Designing a minibinder for a Rhizobium DUF2384 domain-containing protein

The target is a DUF2384 domain-containing protein from Rhizobium.

Target sequence: MTAAADRLGISRQALHKRAKTGSALALMQGTELVLPLAQWVSTEKSLTWIDGLPKVIKLFKTAGGWSALQFLIEQDPNLGTTPRLALIDGRVDDVVSAAEAYLGIEGEA

Starting binder sequence: PTLREILERAEGPANVFIEFEGDRIRARVVYRRGGRPRERTVEVSEEEVLELVERIDGSPHPYFLRLRRSQ

Here is the predicted structure of the unmutated complex.
């Protein structure tokens, strides 16, 4: 792990552990693993993982990781904010409900 | 060109890959311009990475940490 990554609070061990356990959204680019930055929040000059993310990620198993990312960062009318910000606010159940609406029931009330 | 300049010129969402190399941080930007795929790599600061994360919710561009074996 590099010095810059350490200063930002990014741990190679944590990245690998979360990717292996399905606790982080990880995508493949060719043979390399990429992790959306939307999974972190900036706190006091470092990055911390957003709580509640594994529950949301599991809902996107079929739709895929790109759809999960898009959902997380776009304004959601059912939440009045982005799902990412709602998760940061602790509204995990609200976000799960919004994800279900997004995935196969878009346009349902 | 700066990261901001590249993203301002992109047609639609650009993919931004953050790579760490020692004390240096690079942003590899994959985007479309003039209907063609393009790629640029620029150096960014730690502060710029934090700012990207803070502004993700208002950005059309997805940002990624790219994990390499040597990182």
């Amino acid at each position: 792990m590099t010095a810059a990554a350490d200063r930002l609070g990014i741990s190679r061990q944590a990245l690998h552990k979360r990717a292996k356990t399905g606790s982080a959204l990880a995508l493949m680019q060719g043979t390399e693993l990429v992790l959306p930055l939307a999974q972190w929040v900036s706190t006091e000059k470092s990055l911390t993982w957003i709580d509640g993310l594994p529950k949301v990620i599991k809902l996107f198993k079929t739709a895929g990781g790109w759809s999960a990312l898009q959902f997380l960062i776009e304004q959601d009318p059912n939440l009045g904010t982005t799902p990412r910000l709602a998760l940061i606010d602790g509204r995990v159940d609200d976000v799960v409900s919004a994800a279900e609406a997004y995935l196969g029931i878009e346009g349902e009330a | 060109p700066t990261l901001r300049e590249i993203l301002e010129r992109a047609e639609g969402p650009a993919n931004v890959f953050i790579e760490f190399e020692g004390d240096r941080i690079r942003a590899r930007v994959v985007y479309r311009r003039g209907g063609r795929p393009r790629e640029r790599t620029v150096e960014v600061s730690e502060e710029e990475v934090l700012e990207l994360v803070e502004r993700i919710d208002g950005s059309p561009h997805p940002y990624f940490l790219r994990l390499r074996r040597s990182q």

All structures and effects on binding described here are computed, not measured.

The starting binder is the first template, the design that a mutation is made in and compared with. What happens with arginine in place of Phe64, a binder strand residue whose ring lies against the target's Val34, Leu35, Pro36, Trp66 and Leu69?

Prediction: The modelled interface deteriorates sharply, and the template stays. The binder can no longer be placed with confidence, probably because this hydrophobic patch is a poor home for a charge.

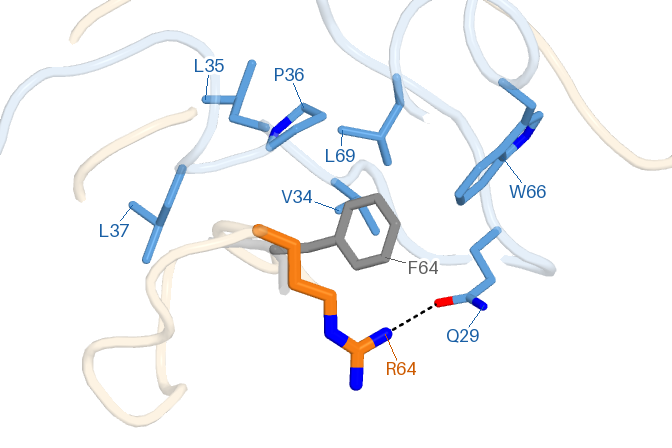
Arginine in place of Phe64 near the target's Val34, Pro36 and Trp66, with the old side chain gray, the new one orange and target residues blue. The close-ups each come from a single predicted structure, whose polar contacts are dashed; a bond that most other predictions lack is treated as absent in the text.

In a binder loop, Leu67 touches the target's Leu35 and makes a backbone hydrogen bond with its Leu33. How does alanine fare here?

Prediction: It is predicted to bind worse and is not kept. Alanine preserves the backbone bond and touches Leu33, but misses Leu35. The binder's Gly22 and Asp23 also lose polar links to the target, so the cost may not be wholly local.

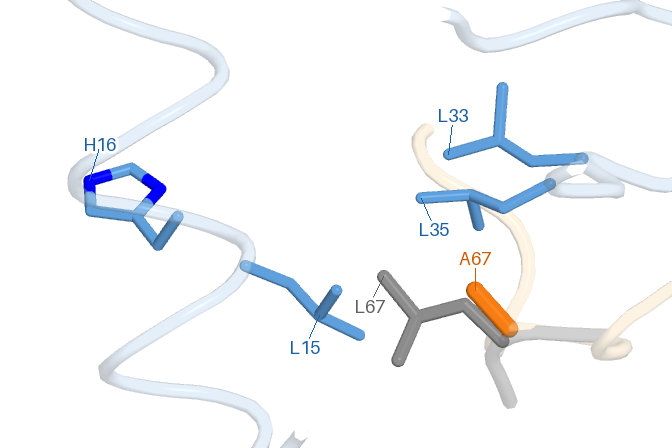
Alanine in place of Leu67, with the target's Leu15, Leu33 and Leu35.

Glu54, in the binder's second helix, rests against the target's Ser42 and hydrogen bonds to it. What does reversing the charge with arginine do?

Prediction: The modelled interface improves, and this design becomes the template. Arg54 hydrogen bonds to the backbone of the target's Thr43, which its long, hydrogen-donating side chain seems well suited to reach. The binder's Leu50 and Val53 pick up contacts with Ser42, although hydrogen bonds to the target's Thr82 and Arg84 are lost.

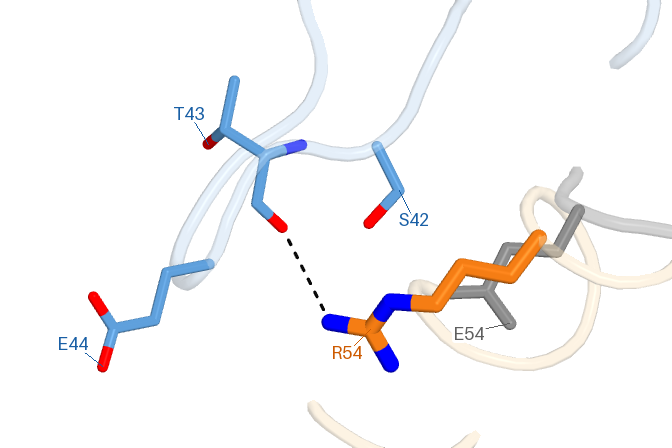
Arginine in place of Glu54, with the target's Ser42, Thr43 and Glu44.

In this template, the binder's Leu67 nestles against the target's Met1, Leu15 and Leu35, and still bonds to Leu33. What follows from arginine in place of Leu67?

Prediction: The effect is strongly negative, so leucine stays. Arginine touches Leu15 but loses the backbone bond and sits close to the target's Arg12. Repulsion between like charges probably adds to the cost of a charge among leucines.

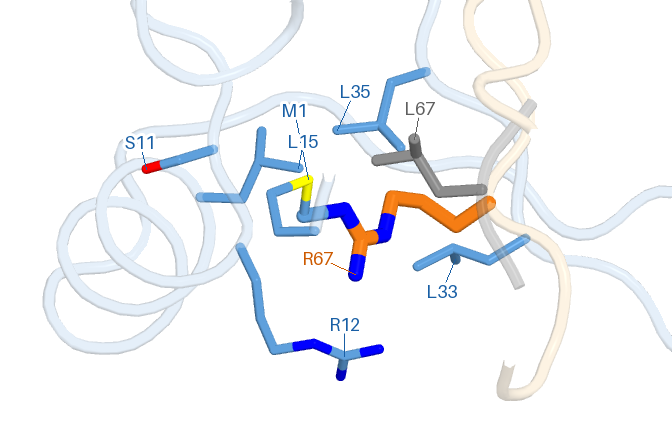
Arginine in place of Leu67, with the target's Arg12, Leu15, Leu33 and Leu35.

The binder's Tyr63 lies against the target's Leu37, and their backbones are hydrogen bonded. What comes of aspartate at this strand position?

Prediction: The calculation strongly disfavors it, and it is dropped. No reliable binding arrangement emerges. Aspartate offers little to cover a leucine and tends to be unfavorable in strands, either of which could undermine the pairing.

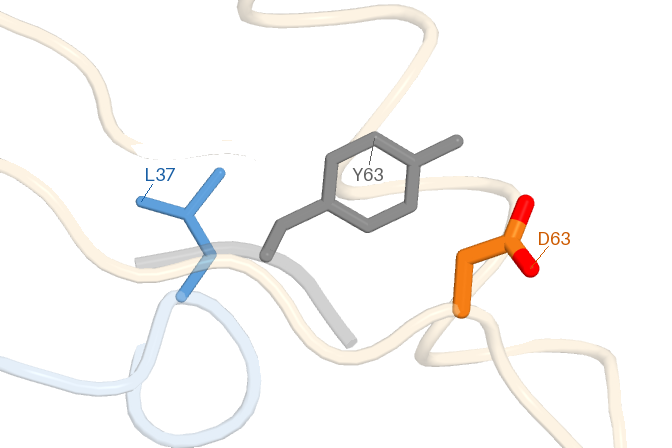
Aspartate in place of Tyr63, overlaid on the earlier design's pose beside the target's Leu37.

The next step puts alanine in place of Leu67 again, now with Arg54 present in the binder. How does it fare where leucine reaches the target's Met1, Leu15 and Leu35?

Prediction: It is again predicted to bind worse, leaving the template unchanged. Only the backbone bond to the target's Leu33 remains. A methyl group may be too little for this hydrophobic spot.

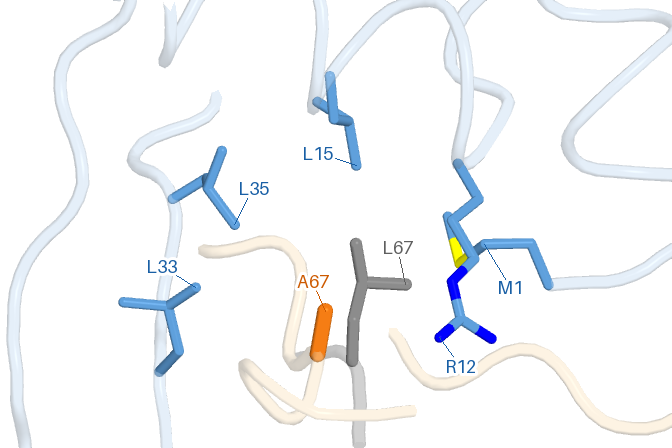
Alanine in place of Leu67, with the target's Met1, Leu15, Leu33 and Leu35.

What about histidine in place of the binder's Phe64, exchanging one ring for another on the target patch formed by Val34, Leu35, Pro36, Trp66 and Leu69?

Prediction: The modelled interface deteriorates, and phenylalanine is retained. Histidine still meets Val34 and Trp66 but loses the rest of the patch. Together with the arginine result, this suggests that the site prefers a large nonpolar side chain.

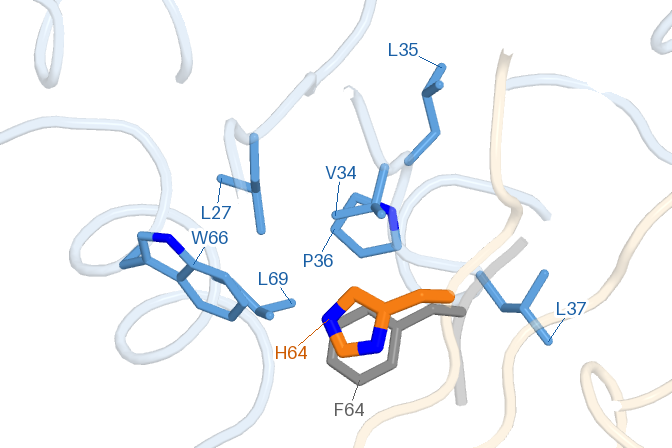
Histidine in place of Phe64, with the target's Val34, Leu35, Pro36, Trp66 and Leu69.

Further along the binder strand, Arg66 lies over the target's Val34 and Glu32, forming a salt bridge with the latter. How does isoleucine compare?

Prediction: It is predicted to bind far worse and is set aside. Isoleucine touches Glu32 but cannot pair with its charge, and the Val34 contact goes. The binder's Arg28 forms a salt bridge with Glu32 instead, apparently without making up the loss.

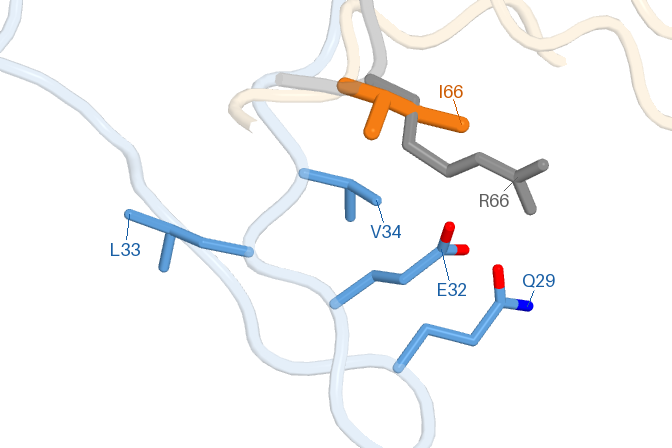
Isoleucine in place of Arg66, with the target's Gln29, Glu32 and Val34.

The binder's Arg54 hydrogen bonds to the backbone of the target's Thr43. What happens with tyrosine in its place?

Prediction: The effect is large and negative, so Arg54 remains. Tyrosine loses that bond and only grazes the target's Ser42. Both glutamate and arginine found a hydrogen bond here, which a rigid ring may be poorly shaped to do.

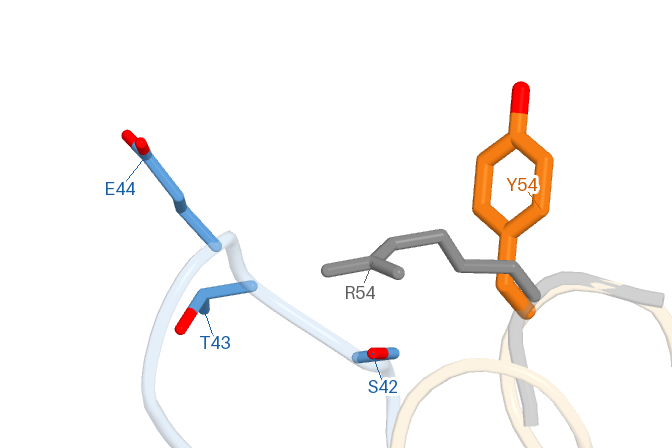
Tyrosine in place of Arg54, with the target's Ser42, Thr43 and Glu44.

Pro62 sits in the binder strand just before Tyr63 and has no consistent contact with the target. What is the effect of glutamine in place of Pro62?

Prediction: The calculation favors it, and the design with Arg54 and Gln62 becomes the template. Glutamine merely brushes the target's Leu69 and Ile73, so its contacts hardly explain the gain. Replacing proline frees the backbone and restores an amide hydrogen, which might help the strand settle.

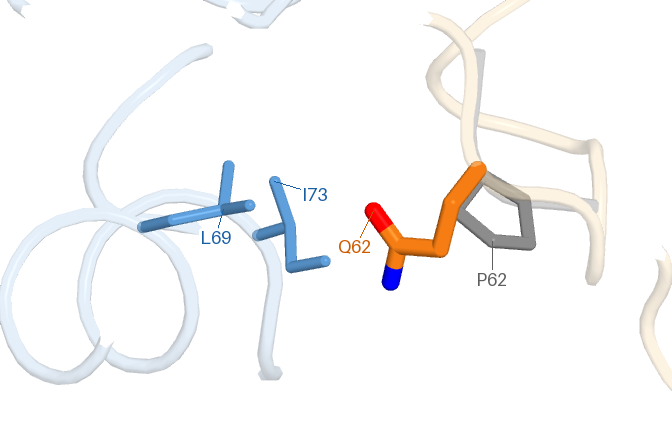
Glutamine in place of Pro62, with the target's Leu69 and Ile73.

Asp23, in a binder loop, now makes only glancing contact with the target's Thr2, Ala3, Ala4 and Arg7. Does the longer glutamate change anything?

Prediction: The modelled interface is about as good as before, and the template keeps aspartate. Glu23 does form a salt bridge with Arg7, but such a pair at the edge of an interface may gain little over contact with water.

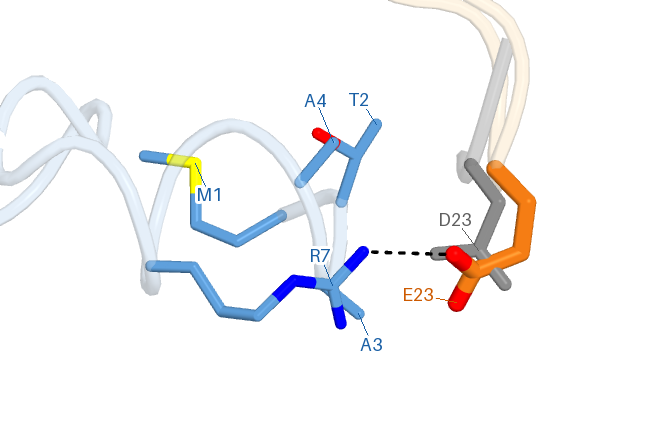
Glutamate in place of Asp23, with the target's Thr2, Ala3, Ala4 and Arg7.

Asp57, in the binder's second helix, touches the target's Arg84 and Leu85 and forms a salt bridge with Arg84. What does arginine do here?

Prediction: It is disfavored by the calculation and not carried forward. The Leu85 contact survives, but the link to Arg84 disappears. The likely cause is that a positive side chain has replaced that arginine's negative partner.

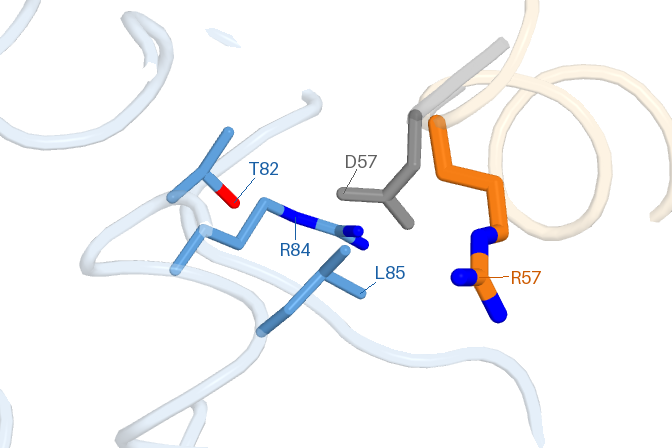
Arginine in place of Asp57, with the target's Thr82, Arg84 and Leu85.

The binder's Leu67 currently touches the target's Leu15, Leu33 and Leu35, with its backbone bonded to Leu33. What about valine in place of Leu67?

Prediction: The effect is roughly neutral, and leucine stays. Valine retains only the backbone bond, much as alanine did, so contacts do not explain why it is tolerated. Perhaps its branched, nonpolar side chain better supports an extended backbone.

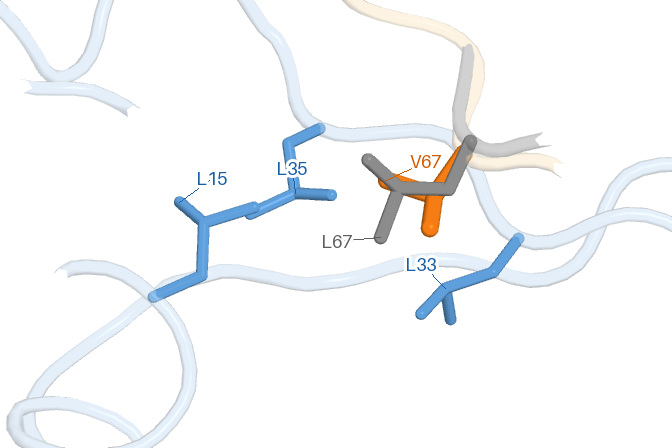
Valine in place of Leu67, with the target's Leu15, Leu33 and Leu35.

In the binder strand, Leu65 leans on the target's Trp40 and shares a backbone hydrogen bond with its Leu35. How does the complex respond to arginine in place of Leu65?

Prediction: The modelled interface deteriorates severely, and the mutation is discarded. The binder's position becomes uncertain, plausibly because a charge would have to be buried in hydrophobic surroundings.

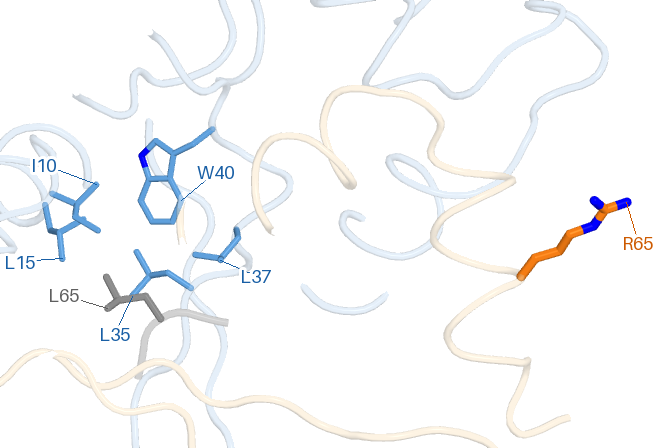
Arginine in place of Leu65, overlaid on the earlier design's pose with the target's Leu15, Leu35, Leu37 and Trp40.

Val49, in the binder's second helix, contacts the target's Leu8. What difference does the larger leucine make?

Prediction: There is little change, and the template keeps valine. Leucine only skims the target's Leu8 and Leu37, suggesting that the extra carbon fits but adds no useful packing.

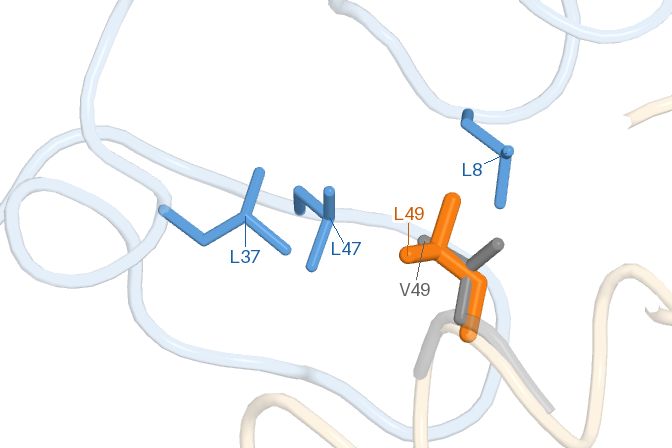
Leucine in place of Val49, with the target's Leu8, Leu37 and Leu47.

What happens with lysine in place of the binder's Leu65, the residue that meets the target's Trp40 and pairs with the backbone of Leu35?

Prediction: It is predicted to bind much worse and is not adopted. As with arginine, no dependable pose is found, which strengthens the inference that this site does not tolerate a positive charge.

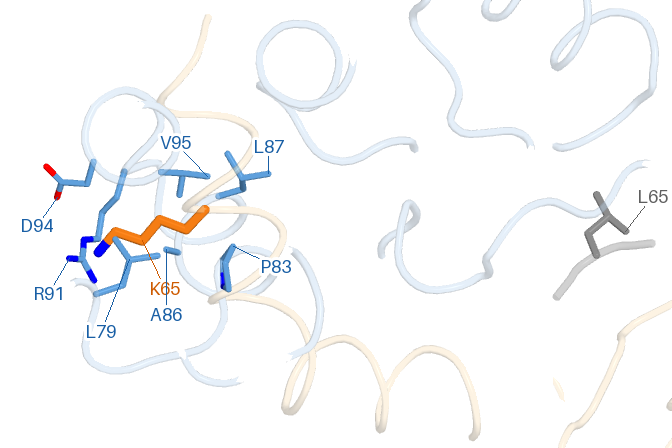
Lysine in place of Leu65, overlaid on the earlier design's pose, with the target's Leu79, Pro83, Leu87 and Arg91 among the residues drawn.

Leu50, in the binder's second helix, fits against the target's Leu8, Lys45, Ser46 and Leu47, and its backbone hydrogen bonds to Ser42. How does tyrosine fare?

Prediction: The effect is negative, so Leu50 is kept. Tyrosine holds the side-chain contacts, adds the target's Glu44 and bonds to the backbone of Lys45. However, the Ser42 bond goes, as do binder contacts with the target's Ala4 and Ile10. The bulkier ring may shift the binder enough to cost more than it gains.

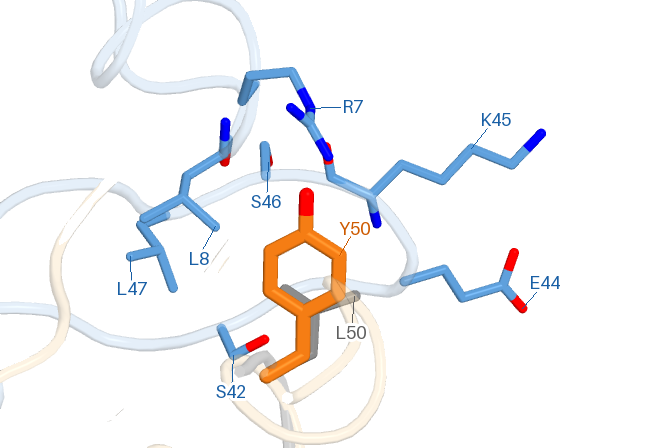
Tyrosine in place of Leu50, with the target's Leu8, Ser42, Glu44, Lys45 and Leu47.

What results from asparagine in place of the binder's Arg66, which touches the target's Val34 and forms a salt bridge with its Glu32?

Prediction: The calculation disfavors it, and the template stands. Asparagine touches both residues and hydrogen bonds to Glu32, while the binder's Arg28 again supplies a salt bridge. The milder loss than with isoleucine suggests that a polar partner for Glu32 helps here, and a positive one helps more.

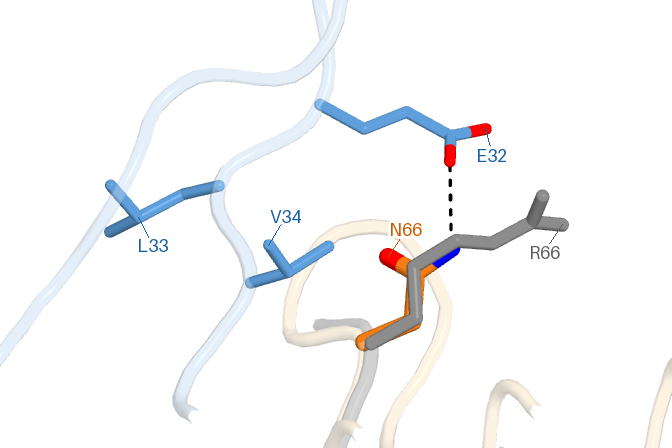
Asparagine in place of Arg66, with the target's Glu32, Leu33 and Val34.

The best design overall carries arginine in place of Glu54 and glutamine in place of Pro62. It is predicted to bind far better than the starting binder, with a confidently modelled interface.

Final binder sequence: PTLREILERAEGPANVFIEFEGDRIRARVVYRRGGRPRERTVEVSEEEVLELVRRIDGSPHQYFLRLRRSQ

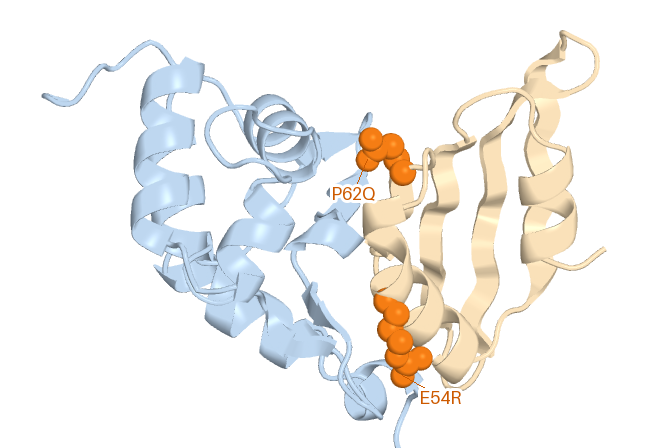
The whole final complex, with the target pale blue, the binder pale orange and the changed side chains, Arg54 and Gln62, as orange spheres.

The predictions favor a binder whose residues 63 to 67 pair with the target's strand from Leu33 to Leu37 and cover the hydrophobic surface around it. They favor tyrosine at binder position 63, phenylalanine at 64, leucine at 65 and leucine or valine at 67. Every charge tried at these positions carries a heavy predicted cost, and histidine at 64 and alanine at 67 are also disfavored. Just before this stretch, glutamine is preferred to proline at 62.

Around that core, the predictions favor matched polar partners: binder Arg66 for the target's Glu32, Asp57 for its Arg84, and Arg54 for the backbone of its Thr43. On the binder's helix, they favor aliphatic side chains at 49 and 50, facing the target's Leu8, and avoiding tyrosine at 50 and 54. The binder's Phe17, Phe20, Val53 and Ile56 add hydrophobic contacts in the model, but were never varied.